Mutating a minibinder against GroES

The target is a eukaryotic protein of the GroES co-chaperonin family. Its site consists largely of loops and combines hydrophobic side chains, exposed backbone and several charged groups.

Target sequence: MAKRLIPLLDRVLVEKIVAPTKSVGGIILPESAVSKINEAKVLAVGPGRRAAQNGDLIPMGVKVGDSVLLPDYGGQKVDLGDKDKELFLYSDQEILGVVESN

Starting binder, 94 residues: SRREQIRGKVETLSLMIEVLEKYLEGKDKEAERIFKEAERLYKKGPQSPRLNFYFEVVSAVRKKYKKGKKVSRKNIEMLLKYVREFYDKLKALQ

Predicted complex (target, then binder):
């Protein structure tokens, strides 16, 4: 059974969209896969952190179900027991943006 | 720290670059030795989506070589290009 993580503060649990090695048996990296390495789906969102100067809640910039673009640095890999999923924690400030689909 | 995480990734990427370079040079035994060290650093160190993706592809290359197969020079050079670009980007952040 996969564990459940409830992010604290401004942390966001994301799932990597592009699965790595299933399609690399021929060792050809399609540009479409490389360009999407840093896209992820938001699975859980923390309540937000409070501003140091006045204690106001800083609103989260993402919500569950969003597709987001991640930076090339930061984040932390999370293993919750589901070997089919690659999960990472990022702070809301590290996430570059929400990717919208039409 | 962020600097330590970046340094750890840079070290792992440096070894991954060496692995690919050794395969291009036909030095498969050296590539295998270096891969084992890269794997050790990778598992011990910080993780990220792009690092994990490239490590898995380098691992797939290594698996082919262990089975007595080869990966074309063109494909190794393409992978090396992507890994070097990422290495250079992270190195600039140190």
């Amino acid at each position: 059974m996969a564990k459940r993580l409830i992010p604290l503060l401004d942390r966001v649990l994301v799932e990597k969209i592009v699965a790595p090695t299933k399609s690399v048996g021929g060792i050809i990296l399609p540009e479409s896969a490389v360009s999407k390495i840093n896209e992820a789906k938001v699975l859980a969102v923390g309540p937000g952190r409070r501003a140091a100067q006045n204690g106001d809640l800083i609103p989260m910039g993402v919500k569950v179900g969003d597709s987001v673009l991640l930076p090339d640095y930061g984040g932390q890999k999370v293993d919750l027991g589901d070997k089919d999923k690659e999960l990472f924690l990022y702070s809301d400030q590290e996430i570059l943006g929400v990717v919208e689909s039409n | 720290s962020r600097r330590e995480q970046i340094r750890g990734k840079v070290e792992t990427l440096s070894l991954m670059i060496e692995v690919l370079e050794k395969y291009l040079e036909g030095k498969d035994k050296e590539a295998e030795r270096i891969f084992k060290e890269a794997e050790r650093l990778y598992k011990k160190g910080p993780q990220s989506p792009r690092l994990n993706f490239y490590f898995e592809v380098v691992s797939a290359v290594r698996k082919k070589y262990k089975k007595g197969k080869k990966v074309s020079r063109k494909n190794i050079e393409m992978l090396l290009k992507y890994v070097r670009e990422f290495y250079d980007k992270l190195k600039a952040l140190q």

Every structure and binding outcome described here is computed, and none is measured. Each mutant is compared with the parent sequence, meaning the best design so far. Mutations are always in the binder, and target residues are identified as such.

1. Q: F53, in helix 3, lies against target K16, V18, P20, L29 and I37. What does F to Y at position 53 do? A: The mutation is predicted to be neutral, and the parent sequence stays. Y53 keeps target P20, L29 and I37 but trades target K16 and V18 for A19, while binder Y82 gains a hydrogen bond to target E31. This mostly nonpolar patch seems to accept either aromatic ring.

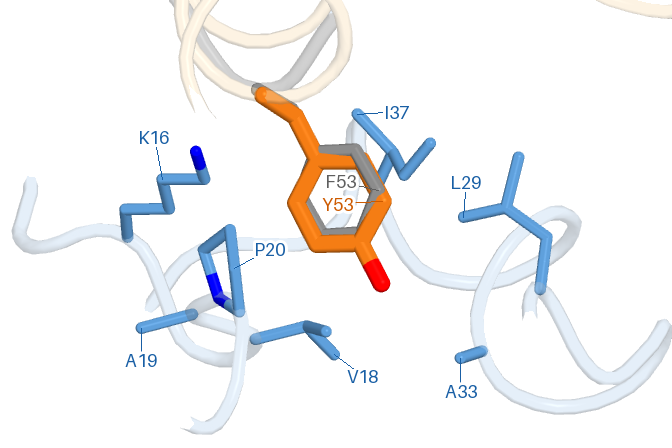
F to Y at position 53, with the old side chain gray, the new one orange, and target residues including P20, L29 and I37 blue. Dashes in these pictures mark polar contacts in a single prediction; only those that persist from model to model count as bonds in the text.

2. Q: A60 grazes target V24 and I27 from helix 3, while F86 and L93 in helix 4 meet target D72 and Y73, respectively. What follows from A to D at position 60, F to L at position 86 and L to R at position 93? A: This mutant is predicted to bind more tightly and becomes the parent sequence. D60 only brushes target I27, and L86 and R93 keep the old partners. Binder R50 gains a hydrogen bond to the target V34 backbone and binder V57 reaches target I27, though K64 loses its bond to the target G25 backbone. Arginine may suit the polar ring of target Y73, but the credit cannot be divided.

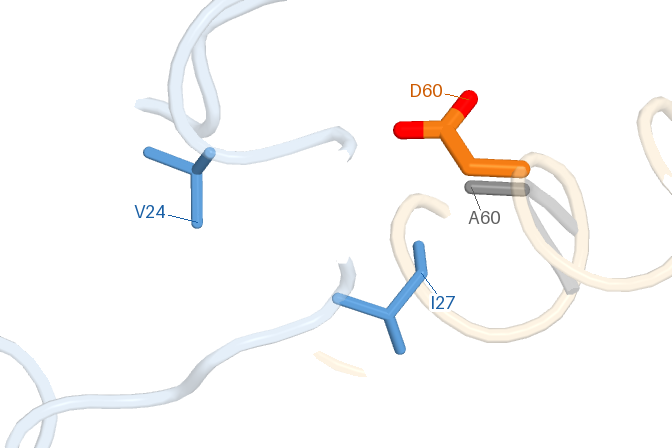
A to D at position 60, with target V24 and I27.

3. Q: R50, in helix 3, forms a salt bridge with target D72, bonds to the target V34 backbone and touches target I37 and N38. Y82, in helix 4, rests on target L29 and V34. How do R to N at position 50 and Y to I at position 82 fare? A: The pair is predicted to be strongly deleterious and is dropped. No reliable bound arrangement emerges. Asparagine cannot form the salt bridge, and isoleucine probably covers less surface, so either could be responsible.

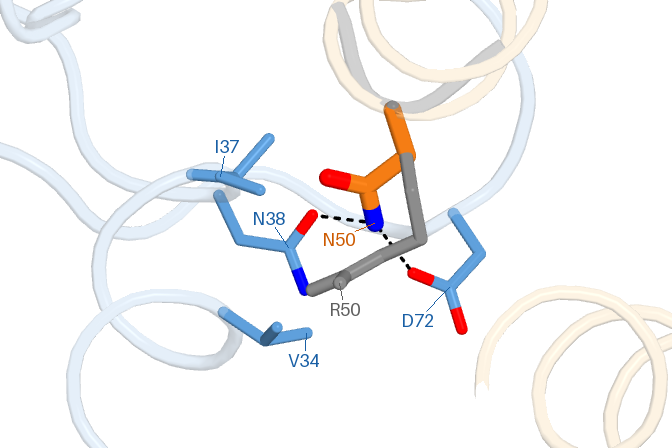
R to N at position 50, with target V34, I37, N38 and D72.

4. Q: Along helix 3, P49 touches target F88, N52 hydrogen-bonds to target E86, and V57 meets target I27. What happens with P to L at position 49, N to S at position 52 and V to F at position 57? A: By the model, this mutant is far less likely to bind, so the parent sequence stands. Its placement on the target is uncertain. Possible causes include a looser start to the helix, serine's shorter reach and crowding by phenylalanine.

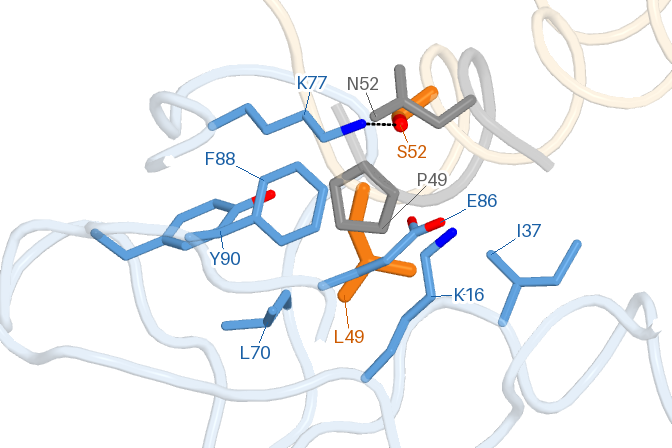
P to L at position 49 and N to S at position 52, with target K16, E86 and F88.

5. Q: K9, in helix 1, makes only glancing contact with target D72, Y73 and G74. What is the effect of K to L at position 9? A: It is predicted to be beneficial and is carried forward. L9 settles against target Y73, and binder Q5 now touches target G74 and hydrogen-bonds to the backbone of target G74 and G75. Leucine likely offers the ring a better nonpolar surface, helping helix 1 sit against this loop.

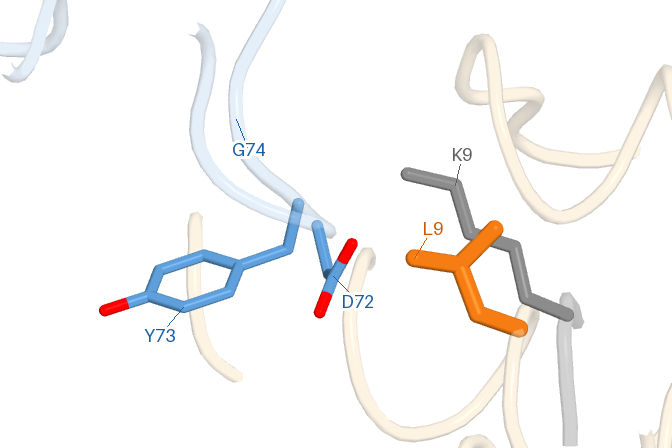
K to L at position 9, with target D72, Y73 and G74.

6. Q: R50 engages target V34, I37, N38 and D72, F53 covers the patch around target P20 and L29, and N75 in helix 4 skims target I27. What comes of R to A at position 50, F to Y at position 53 and N to Q at position 75? A: Weaker binding is predicted, and the mutant is set aside. Y53 keeps the patch, and Q75 contacts target G26 and I27, bonding to the latter's backbone. However, A50 loses arginine's salt bridge and hydrogen bond. That is the likeliest cost, since Y53 alone appears neutral.

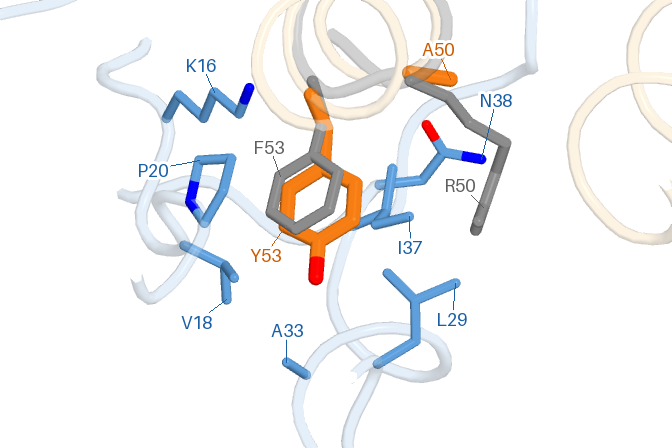
F to Y at position 53 and R to A at position 50, with target P20, L29, I37 and N38.

7. Q: Q5 bonds to the backbone of target G74 and G75, P49 touches target F88 and bonds through its own backbone to target K16, and R93 contacts and hydrogen-bonds to target Y73. What about Q to F at position 5, P to E at position 49 and R to L at position 93? A: The combination is predicted to be highly damaging and is not kept. There is no dependable complex to inspect. Neither the F5 nor the L93 side chain can hydrogen-bond, and E49 puts charge by an aromatic surface, any of which may matter.

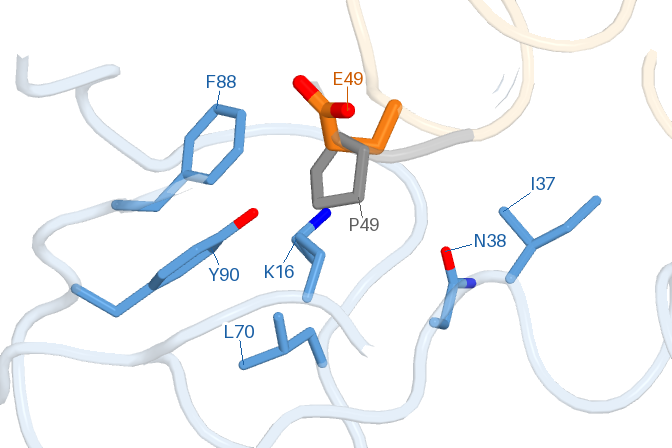
P to E at position 49, with target K16, F88 and Y90.

8. Q: Q5 holds the backbone of target G74 and G75, its neighbour I6 leans on target Y73, and loop residue S48 bonds to the target D72 backbone. How does the binder respond to Q to L at position 5, I to L at position 6 and S to D at position 48? A: It is predicted to bind much more weakly, leaving the parent sequence in place. The binding geometry is unresolved. Leucine cannot replace glutamine's hydrogen bonds, and D48 may repel target D72.

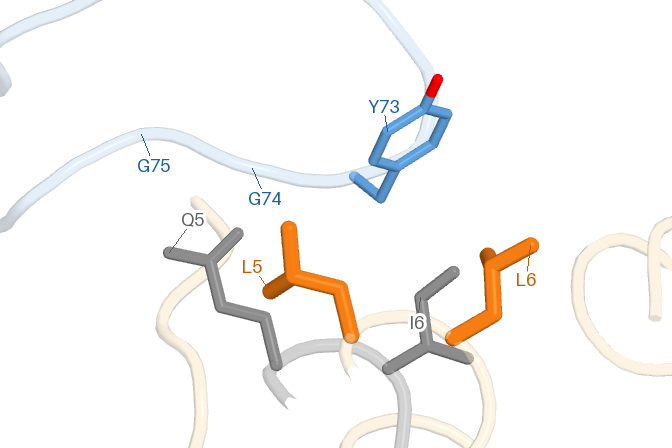
Q to L at position 5 and I to L at position 6, with target Y73, G74 and G75.

9. Q: I6 touches target Y73, R50 bonds to target D72 and V34, and N52 bonds to target E86. What results from I to M at position 6, R to P at position 50 and N to L at position 52? A: A strongly deleterious effect is predicted, and the mutant is discarded. M6 keeps target Y73, P50 touches target I37 and D72, and L52 lies against target K77, E86 and F88. The polar bonds from positions 50 and 52 are gone, and the added packing apparently cannot compensate.

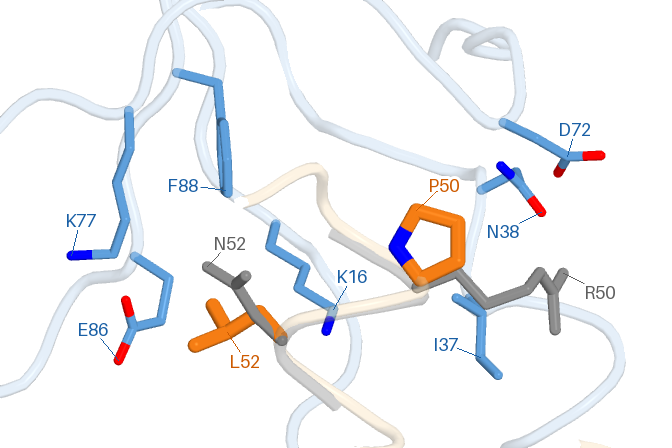
R to P at position 50 and N to L at position 52, with target I37, D72, E86 and F88.

10. Q: With R50 bridging target D72 and V34, and N75 just reaching target I27, what do R to A at position 50 and N to Q at position 75 do when F53 is unchanged? A: The mutant is less likely to bind, by the model, and is not adopted. Q75 again bonds to the target I27 backbone, but A50 retains only target I37. Binder K89 also loses its salt bridge to target D72, so the loss of positive partners for that aspartate is a plausible cause.

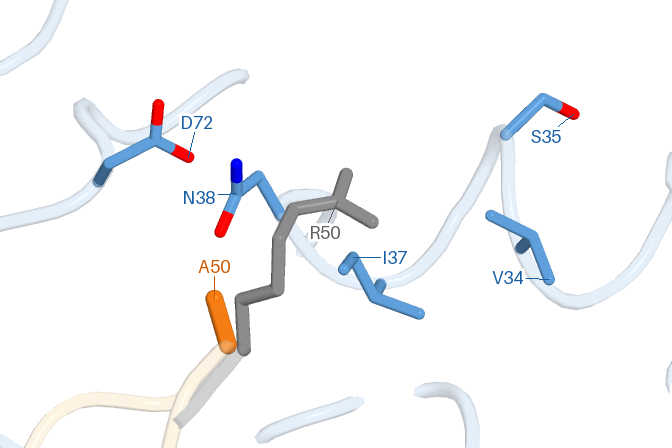
R to A at position 50, with target V34, I37, N38 and D72.

11. Q: S48 hydrogen-bonds to the target D72 backbone, and N75 sits at the edge of target I27. How do S to T at position 48 and N to Q at position 75 perform? A: They are predicted to be advantageous, and both enter the parent sequence. T48 loses the hydrogen bond and only grazes target D72, Y73, G74 and F88. Q75 rests on target I27 and bonds to its backbone, so glutamine's extra reach probably helps, although neither mutation is tested alone. This also points to A50 as the liability in mutants 6 and 10.

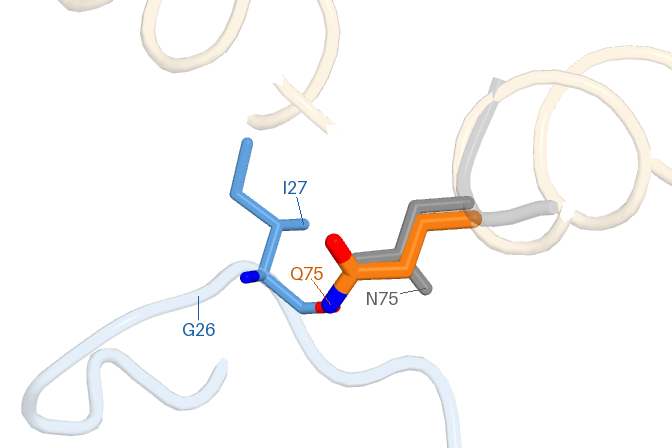
N to Q at position 75, with target G26 and I27.

12. Q: Y54, in helix 3, lies against target I37. What does Y to L at position 54 do? A: Binding is predicted to be much weaker, so tyrosine stays. L54 has no consistent contact with the target, and neighbouring F53 loses target A19. The large ring probably spans a gap that leucine cannot, and it may also support F53.

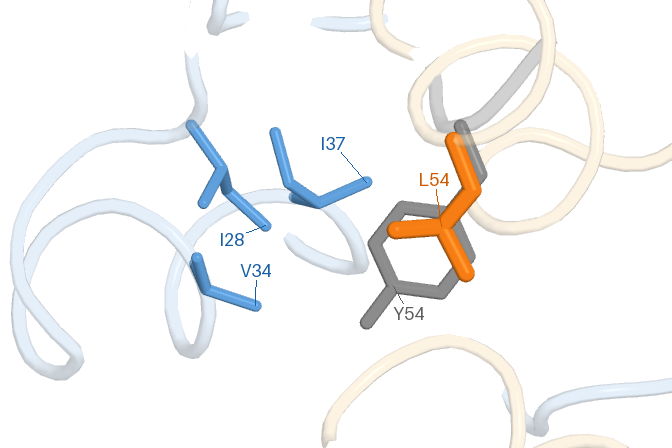
Y to L at position 54, with target I28, V34 and I37.

13. Q: F53 covers target K16, V18, A19, P20, L29 and I37, while L86 touches target D72. What follows from F to L at position 53 and L to F at position 86? A: The pair is predicted to be deleterious and is left behind. F86 still meets target D72, but L53 keeps only target L29 and I37. Despite some new packing nearby, hydrogen bonds from R50 to target V34 and from N52 to target E86 disappear. Leucine seems too small for the patch, though F86 may contribute.

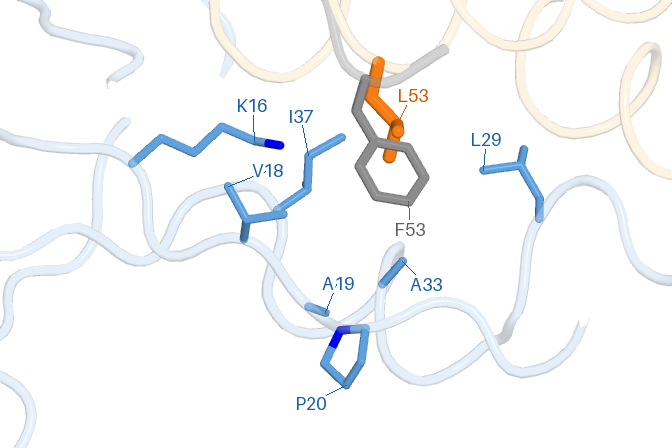
F to L at position 53, with target K16, V18, A19, P20, L29 and I37.

14. Q: E56, in helix 3, touches target P20 and sits near the like charge of target E86. What is the effect of E to I at position 56? A: It is predicted to be tolerated, with no clear gain, and the parent sequence keeps E56. I56 maintains the contact with target P20 and removes the pairing of negative charges, which suggests that this repulsion costs little.

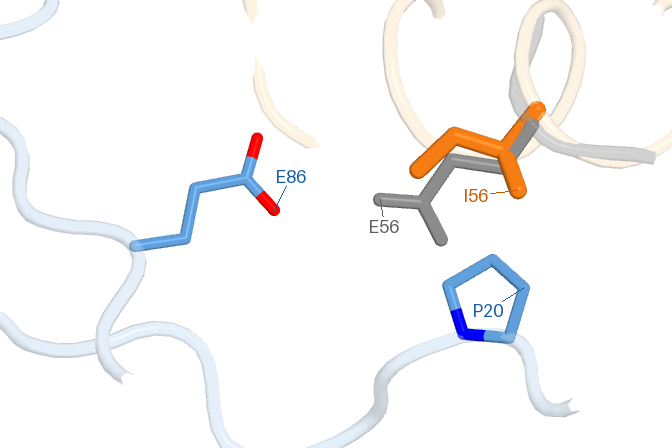
E to I at position 56, with target P20 and E86.

15. Q: L90 and R93, in helix 4, both contact target Y73, and R93 also hydrogen-bonds to it. What happens with L to Y at position 90 and R to K at position 93? A: The model makes this mutant far less likely to bind, and it is rejected. No trustworthy placement is found. Tyrosine may crowd the target ring, or lysine may fail to reproduce the contacts of arginine's flat guanidinium group.

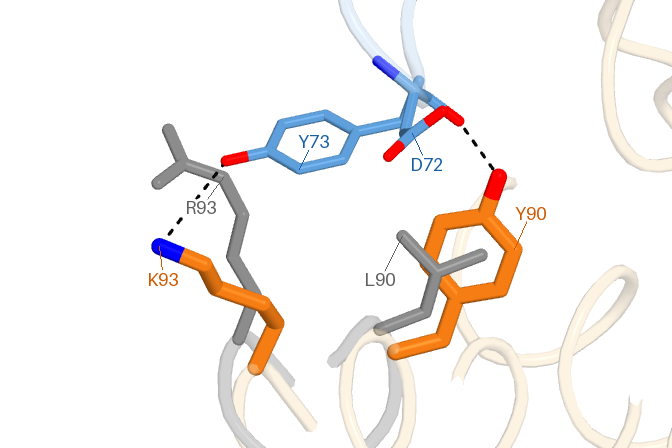
L to Y at position 90 and R to K at position 93, with target D72 and Y73.

16. Q: T48 lightly contacts target D72, Y73, G74 and F88, and Y54 rests on target I37. How do T to L at position 48 and Y to L at position 54 fare? A: They are predicted to be severely damaging, and neither is retained. The complex is too uncertain to read contacts from. L54 carries a large predicted penalty by itself, so this says little about L48.

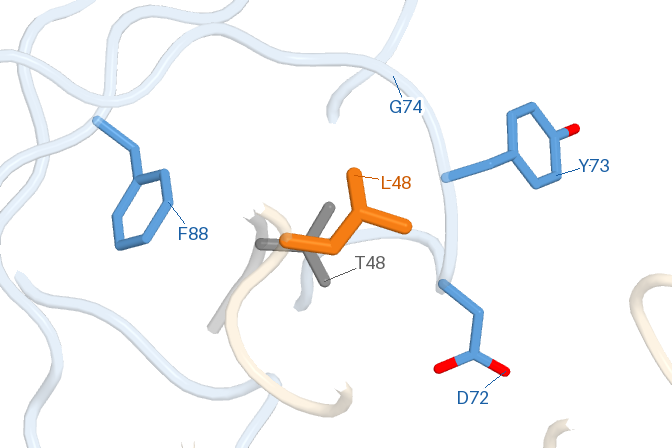
T to L at position 48, with target D72, Y73, G74 and F88.

17. Q: I6 meets target Y73, P49 engages target K16 and F88, and L79 in helix 4 touches target L29. What comes of I to L at position 6, P to A at position 49 and L to A at position 79? A: The mutant is predicted to bind far more weakly, and the parent sequence is unchanged. It has no well-defined bound position. The alanines remove nonpolar surface and might loosen the binder's fold, but no single mutation can be blamed.

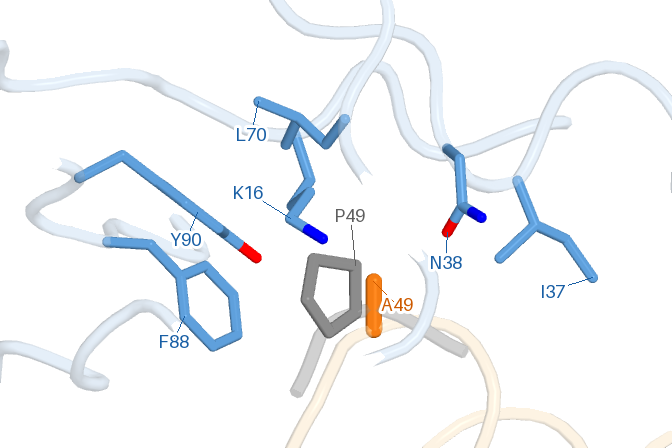
P to A at position 49, with target K16, F88 and Y90.

The best design overall is mutant 11, which is predicted to bind far more tightly than the start and has a confidently modelled interface. Its new residues are L9, T48, D60, Q75, L86 and R93.

Final sequence: SRREQIRGLVETLSLMIEVLEKYLEGKDKEAERIFKEAERLYKKGPQTPRLNFYFEVVSDVRKKYKKGKKVSRKQIEMLLKYVRELYDKLKARQ

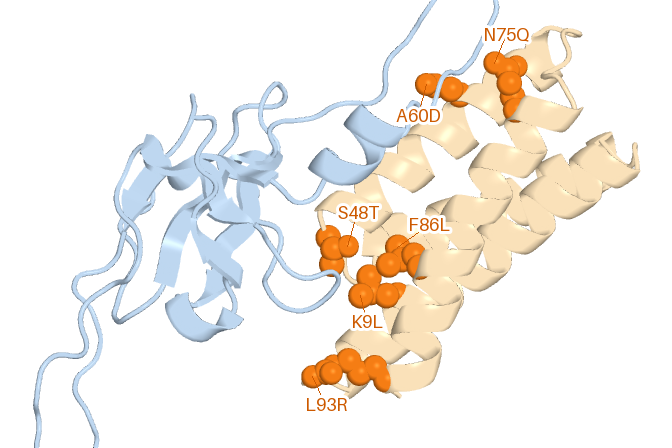
The whole final complex, with the target pale blue, the binder pale orange and the side chains that differ from the start as orange spheres.

Against this target, the predictions favor aromatic side chains at binder positions 53 and 54. Phenylalanine or tyrosine at 53 covers the patch around target P20, L29 and I37, and tyrosine at 54 reaches target I37. Binder V57, V61, V71, M78, L79 and Y82 extend the nonpolar cover across target I27 and L29. Position 56 accepts either glutamate or isoleucine.

Around target D72, the predictions favor positive partners, with arginine at position 50 and lysine at 89. Around target Y73, they favor leucine at position 9, the only gain traced to a single mutation, alongside binder I6, L90 and R93. Glutamines at positions 5 and 75 supply hydrogen bonds to the target's exposed loop backbone, while P49 and N52 engage its strands.

The predictions argue against swapping the aromatic rings at 53 and 54 for leucine, shortening R50, and trading hydrogen-bonding side chains for hydrophobic ones. Every mutant that alters Q5, I6 or P49 is also predicted to bind much more weakly. Of these cautions, only the one for position 54 rests on an isolated mutation, and the others are inferred from combinations.